# Replacing side chains in an antibody Fv designed against FitB

The target is the probable ribonuclease FitB from Micrococcales: MSASGLLLDSDVLAEIRKATPDPKVVAFLRRRAYKHLYISVLSVGELKGLYPYPETDRWIAELLDRFADHIINVDARVSLEWTGRSAPRGIHSHGRKDAEPLPTAALEGLMAASAQAHDLEIVSSKAEVYRSWGVPAVNPWIED

The starting Fv, with VH and VL each numbered sequentially: VH: QVQLQESGPGLVKPSETLSLTCTVSGFSIDWYYLHWVRQAPGKGLEWLGVINTLVGEIYNTPFTSRLTISVDTSKNQFSLKLSSVTAADTAVYYCARGTRTTSDHWGQGTLVTVSS VL: EIVLTQSPDFQSVTPKEKVTITCRASQSVRSFLHWYQQKPDQSPKLLIKHASTLVSGIPSRFSGSGSGTDFTLTINSLEAEDAATYYCQQSSNYPHTFGQGTKLEIK

Every structure and outcome here comes from a computer prediction, with nothing measured at the bench.

## VH Ser28→Phe and VH Arg100→Lys

Together, VH Ser28→Phe and VH Arg100→Lys are predicted to be very harmful. Ser28 has no consistent partner, but Arg100 hydrogen-bonds to the target's His36 and the backbone of Tyr34 and Lys35, and lies against His36 and His70. Lysine keeps the charge without arginine's flat, hydrogen-bonding guanidinium group. That may matter, though the modelled complex is too uncertain to tell.

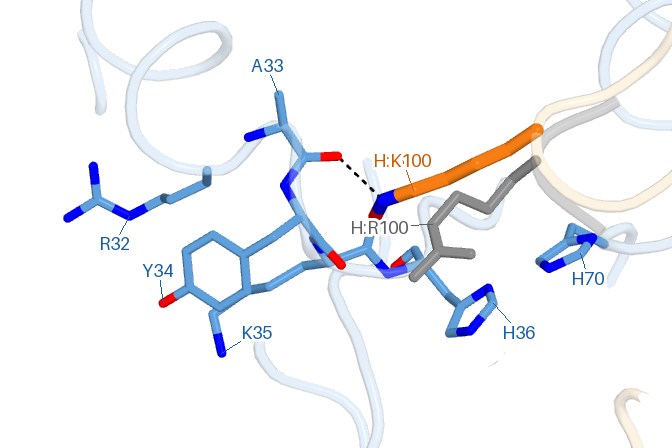
VH Arg100→Lys, with the old side chain gray, the new one orange, and target residues including Tyr34, Lys35, His36 and His70 blue. In every panel, a dashed line is a polar contact in that particular model; the text goes by what most predictions agree on, which may be fewer bonds.

## VH Thr99→Val and VL Tyr94→Asp

With VH Thr99→Val and VL Tyr94→Asp, computed binding goes down sharply. Valine lacks the hydroxyl of Thr99, which hydrogen-bonds to target Asp69, and aspartate puts a charge where Tyr94 rests on target Tyr34. No reliable binding arrangement emerges, and either change could be responsible.

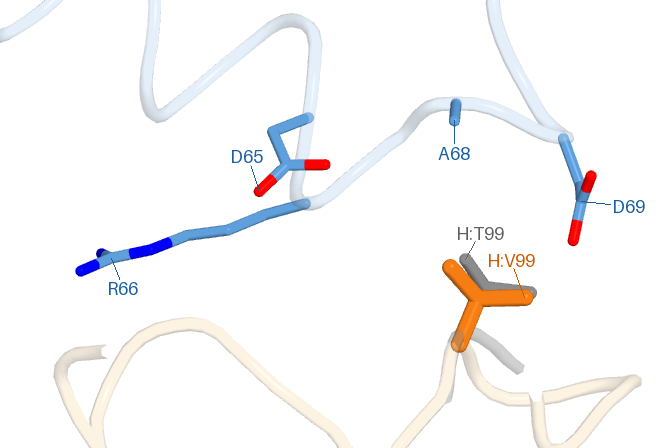
VH Thr99→Val near target Asp65 and Asp69, with the variant overlaid on the earlier design's pose.

## VL Arg30→Leu and VL Phe32→Arg

The variant carrying VL Arg30→Leu and VL Phe32→Arg scores far below the start. VL Arg30 only grazes target His36, while Phe32 sits against it. A flexible cation may be a poor substitute for that ring, but the new contacts cannot be trusted.

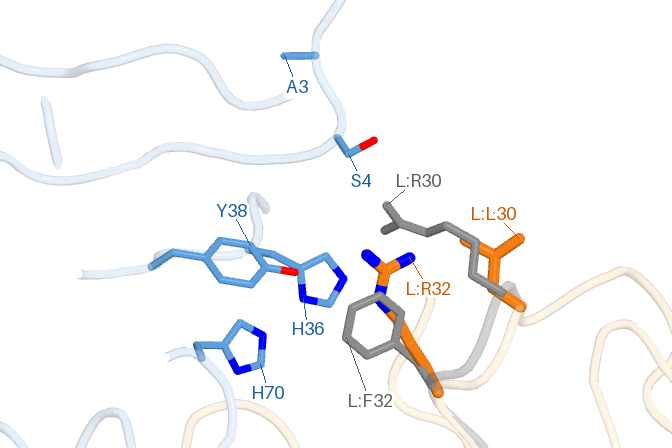
VL Arg30→Leu and VL Phe32→Arg near target Ser4, His36 and Tyr38.

## VH Tyr33→Trp and VH Thr101→Ser

Pairing VH Tyr33→Trp with VH Thr101→Ser is predicted to be helpful, and this variant becomes the running best. Tyr33 only brushes target Leu37, whereas the larger tryptophan presses against target Phe67. Ser101 gives up threonine's hydrogen bond to target Asp69 and its close fit with His70.

Elsewhere, the backbones of VH Ser28 and Asp30 gain hydrogen bonds to target Arg66, and VH Trp31 reaches target Arg17, while VH Leu54 loses its backbone bond to target Arg30. A snugger CDR-H1 plausibly outweighs the losses, although neither replacement is tested alone.

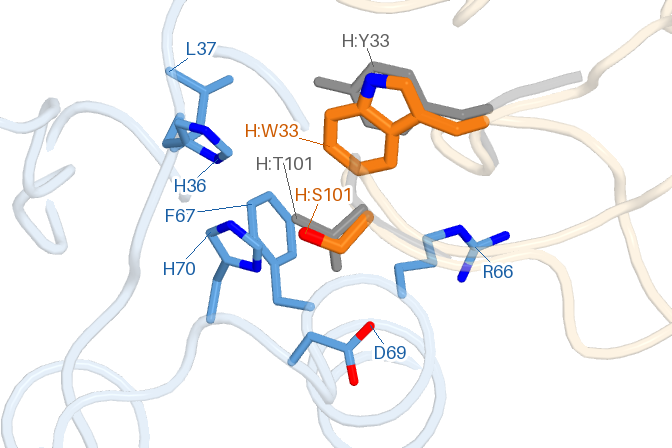
VH Tyr33→Trp and VH Thr101→Ser with target Leu37, Phe67, Asp69 and His70.

## VH Asp30→Asn and VL Ser92→Asn

Adding VH Asp30→Asn and VL Ser92→Asn makes computed binding go up, so both join the running best. Before and after, VH position 30 hydrogen-bonds to target Arg66 and VL position 92 to target His36. Both use their backbone, which a new side chain can leave intact. VL Ser91 loses a backbone bond to His36, so the contacts do not explain the gain.

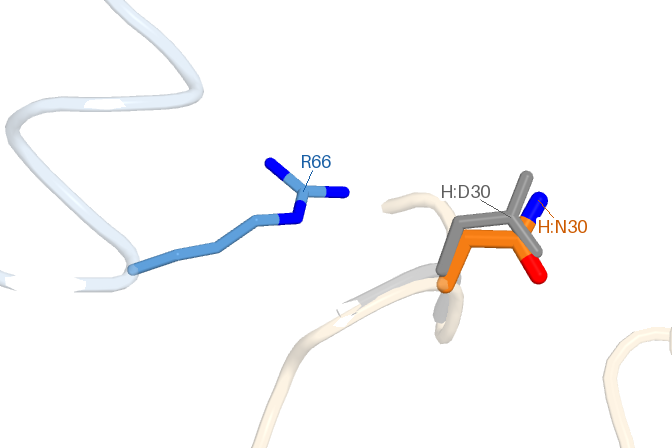
VH Asp30→Asn beside target Arg66.

## VH Thr99→Tyr and VL Phe32→Tyr

The combination of VH Thr99→Tyr and VL Phe32→Tyr scores far below the running best. Thr99 nestles against target Asp69 and hydrogen-bonds to it, an arrangement a long aromatic side chain may not reproduce. The VL replacement adds a hydroxyl to the ring facing target His36. With no dependable structure, the cause stays open.

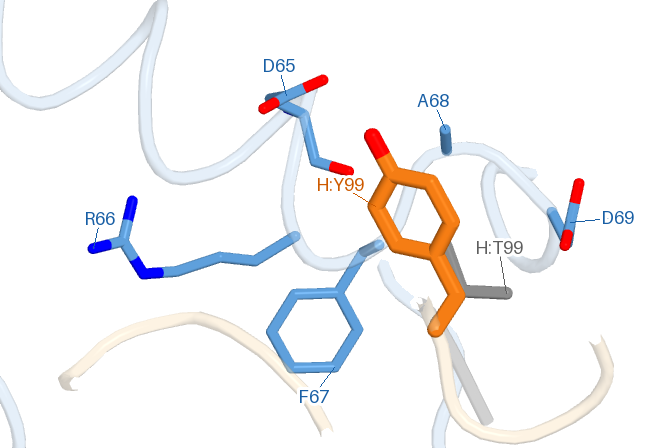
VH Thr99→Tyr, superimposed on the earlier design's pose, near target Asp65 through Asp69.

## VH Asn30→Ser and VH Arg100→Pro

Computed binding goes down with VH Asn30→Ser and VH Arg100→Pro. Serine preserves the backbone bond to target Arg66. Proline still meets target His70 but loses His36, and it has no donor for the backbone of Tyr34 and Lys35. These losses may outweigh the gains, which include a hydrogen bond from VH Ser101 to target His70.

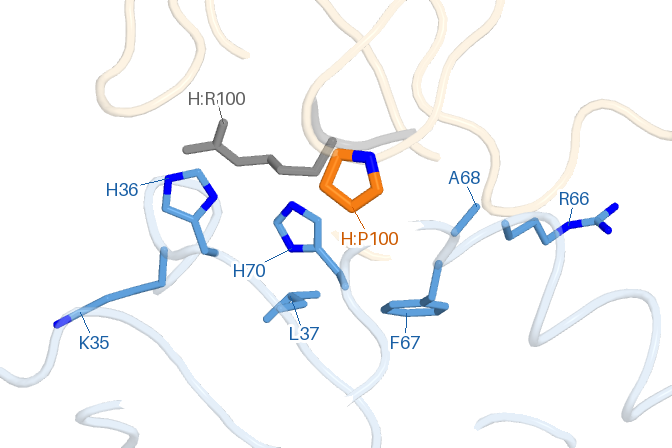
VH Arg100→Pro near target Lys35, His36 and His70.

## VH Thr99→His and VL Tyr94→Val

VH Thr99→His plus VL Tyr94→Val is predicted to be strongly harmful. Histidine trades the hydrogen bond to target Asp69 for one to the backbone of Asp65, and leans on Arg66 and Ala68. Valine still touches target Tyr34. Despite some new contacts elsewhere, VH Trp33 leaves target Phe67 and VH Arg100 leaves target His70, suggesting a costly shift across the interface.

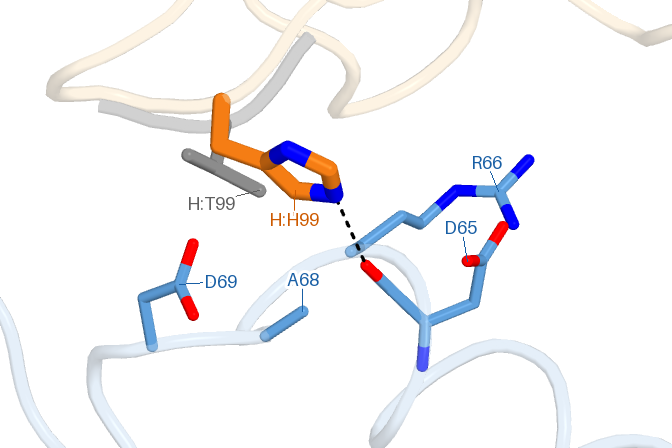
VH Thr99→His among target Asp65, Arg66, Ala68 and Asp69.

## VH Tyr32→His and VL Phe32→Val

A variant with VH Tyr32→His and VL Phe32→Val scores far below the running best. VH Tyr32 hydrogen-bonds to target Asp65 and lies along Asp65 and Arg66, while VL Phe32 covers target His36. The shorter side chains may fail to reach these partners, though the prediction cannot place this Fv reliably.

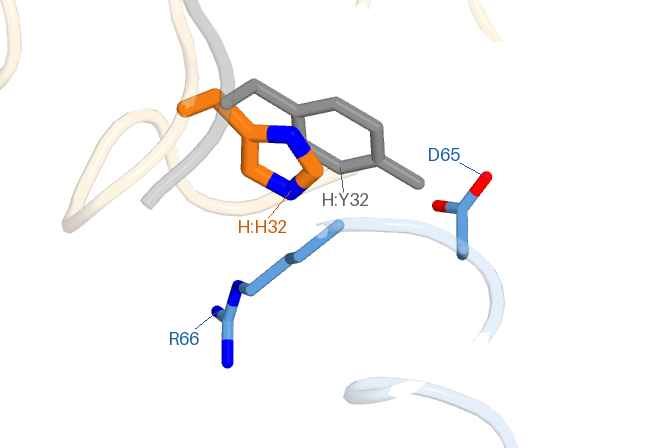
VH Tyr32→His beside target Asp65 and Arg66.

## VH Tyr32→Gln and VL Tyr94→Arg

After VH Tyr32→Gln and VL Tyr94→Arg, computed binding goes down steeply. Glutamine loses target Asp65 and merely skims Glu62 and Arg66. Arginine gives up target Tyr34 and finds no lasting partner.

VH Trp33 gains hydrogen bonds to the target backbone, but VH Ser28 and Asn30 lose theirs to target Arg66, and the salt bridge from VH Arg97 to target Asp65 breaks. One or both tyrosines may help hold the surrounding interface in position.

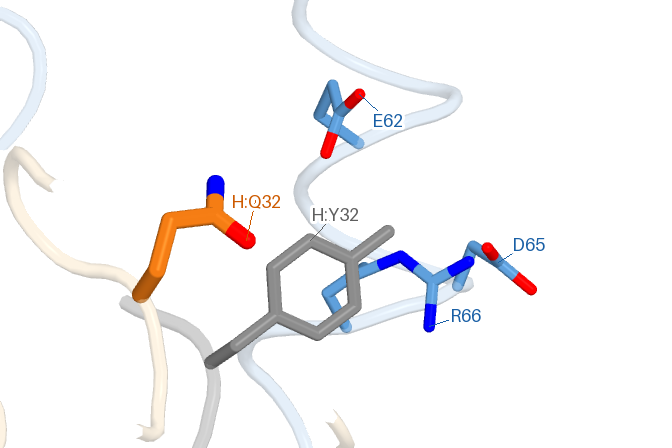
VH Tyr32→Gln with target Glu62, Asp65 and Arg66.

## VH Asn30→Ile and VH Arg100→Ile

Introducing VH Asn30→Ile and VH Arg100→Ile is predicted to be very harmful. Isoleucine could in principle keep Asn30's backbone bond to target Arg66, but its hydrocarbon side chain cannot replace Arg100's bonds to target Tyr34 and Lys35. This is chemical inference, since the variant's placement is uncertain.

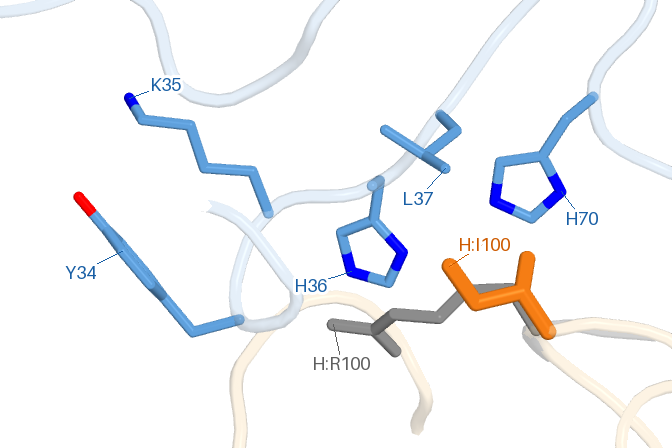
VH Arg100→Ile near target Tyr34, Lys35, His36 and His70.

## VH Arg100→Tyr and VH Ser101→Asp

With VH Arg100→Tyr and VH Ser101→Asp, the Fv scores far below the running best. Tyrosine stays against target His36 and His70 but drops the bonds to the Tyr34 and Lys35 backbone. Ser101 lies against target Asp69 in the running best, whereas aspartate hydrogen-bonds to His70 instead.

Other losses include the VH Thr99 bond to target Asp69 and the VH Arg97 salt bridge. Removing a positive charge and adding a negative one probably suits this acidic patch poorly.

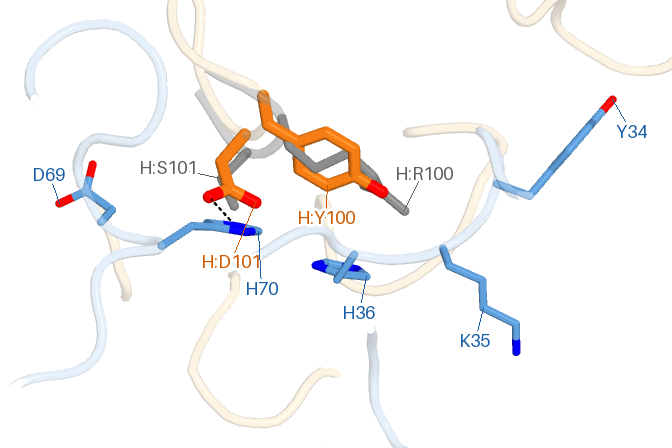
VH Arg100→Tyr and VH Ser101→Asp with target His36, Asp69 and His70.

## VH Trp31→Leu and VL Phe32→Tyr

VH Trp31→Leu with VL Phe32→Tyr sends computed binding far down. Trp31 spreads across the target's Ile16, Arg17, Leu63 and Arg66, a surface leucine is probably too small to cover. However, no trustworthy complex emerges, and VL Phe32→Tyr also appears in an earlier poor variant, so the leucine may not be to blame.

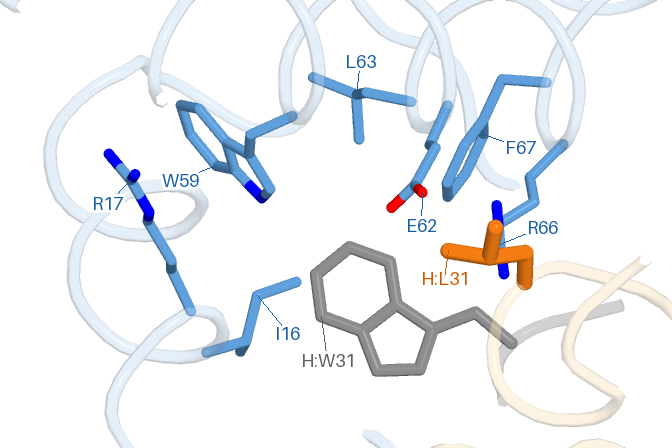
VH Trp31→Leu, overlaid on the earlier design's pose, with target Ile16, Arg17, Leu63 and Arg66.

## VH Thr102→Ser and VL Phe32→His

The pair VH Thr102→Ser and VL Phe32→His is predicted to be highly harmful. Serine retains a hydroxyl that could take over Thr102's bond to target Asp69, and histidine offers target His36 a ring, albeit a smaller, more polar one. The structure is too uncertain to explain why such modest changes cost so much.

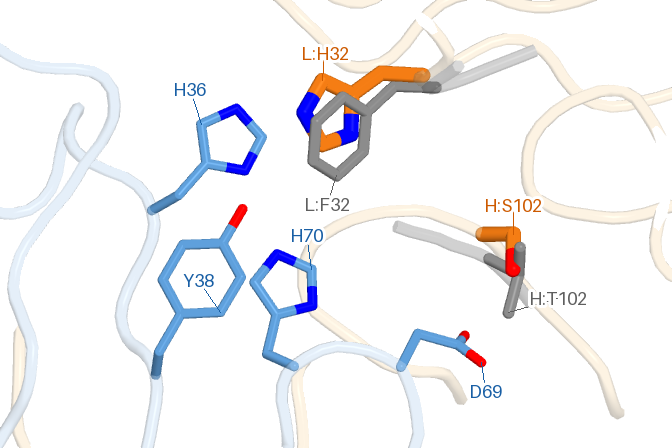
VH Thr102→Ser and VL Phe32→His near target His36 and Asp69.

## VH Leu54→Glu and VH Thr99→Tyr

When VH Leu54→Glu accompanies VH Thr99→Tyr, computed binding goes down heavily. Leu54 rests on target Ile16 and Leu29, a hydrophobic patch where burying a carboxylate should be costly. Tyrosine again replaces a small partner of target Asp69. Either could explain why no convincing complex is found.

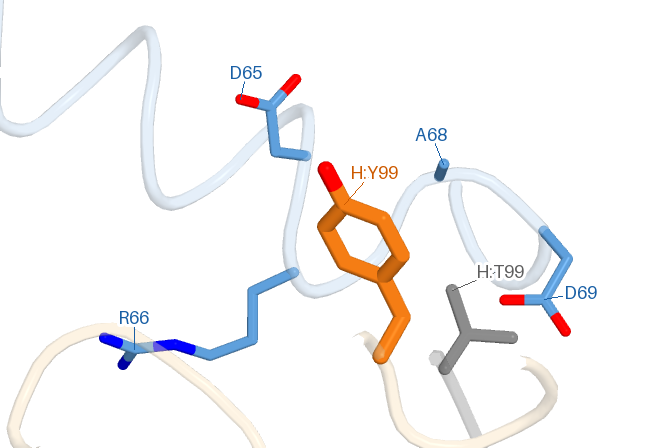
VH Thr99→Tyr with target Asp65, Arg66, Ala68 and Asp69.

## VH Leu54→Ile and VH Arg100→Val

The variant with VH Leu54→Ile and VH Arg100→Val scores below the running best. Isoleucine keeps target Ile16 and gains a backbone bond to target Arg30, but loses Leu29. Valine retains only target His70 from arginine's partners. Among other shifts, VH Thr99 loses its bond to target Asp69, and new contacts from VH Trp31 and Trp33 apparently do not compensate.

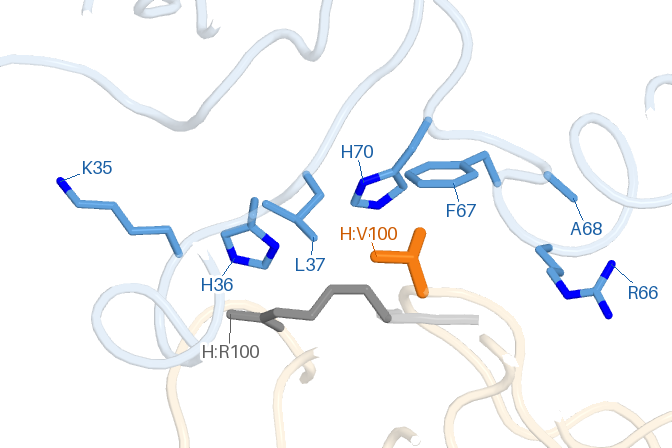
VH Arg100→Val near target Lys35, His36 and His70.

## The design with VH Asp30→Asn, Tyr33→Trp and Thr101→Ser, and VL Ser92→Asn

The best design overall carries these four replacements, and its predicted binding is far above that of the start.

Its sequence: VH: QVQLQESGPGLVKPSETLSLTCTVSGFSINWYWLHWVRQAPGKGLEWLGVINTLVGEIYNTPFTSRLTISVDTSKNQFSLKLSSVTAADTAVYYCARGTRSTSDHWGQGTLVTVSS VL: EIVLTQSPDFQSVTPKEKVTITCRASQSVRSFLHWYQQKPDQSPKLLIKHASTLVSGIPSRFSGSGSGTDFTLTINSLEAEDAATYYCQQSNNYPHTFGQGTKLEIK

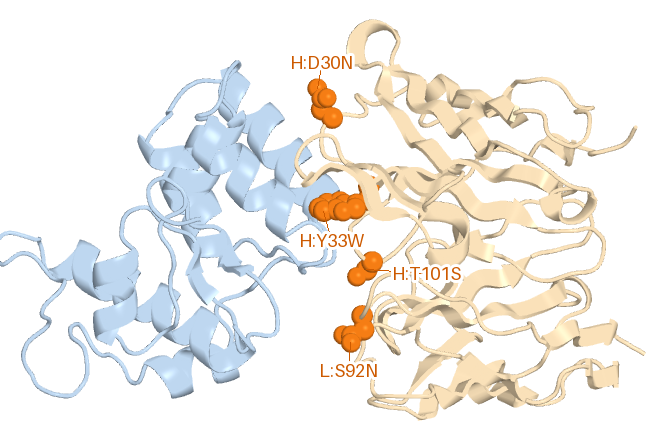
The whole final complex, with FitB pale blue, the Fv pale orange, and side chains that differ from the start as orange spheres.

## What FitB wants from a binder

The final interface is modelled with confidence, but the replacements all come in pairs, so preferences at single positions remain inferences.

The predictions favor large aromatics in CDR-H1: VH Trp31 across target Ile16, Arg17, Leu63 and Arg66, VH Tyr32 at target Asp65, and VH Trp33 on target Phe67. Nearby, the target's Ile16 and Leu29 suit a hydrophobic partner such as VH Leu54.

Around the target's acidic residues, they favor small hydroxyl side chains and positive charges. VH Thr99, VH Thr102 and VL Lys49 engage Asp69, while VH Arg97 pairs with Asp65. The target loop from Tyr34 to His36 is best served by VH Arg100 bonding to its backbone, with the rings of VL Tyr94 and VL Phe32 against its side chains.

The predictions argue against bulk at VH position 99, smaller side chains in place of the contacting aromatics, and new negative charge near target Asp69 or the hydrophobic patch. Even close chemical relatives deserve caution: every variant that replaces VH Thr99, VH Arg100, VL Phe32 or VL Tyr94 has lower computed binding.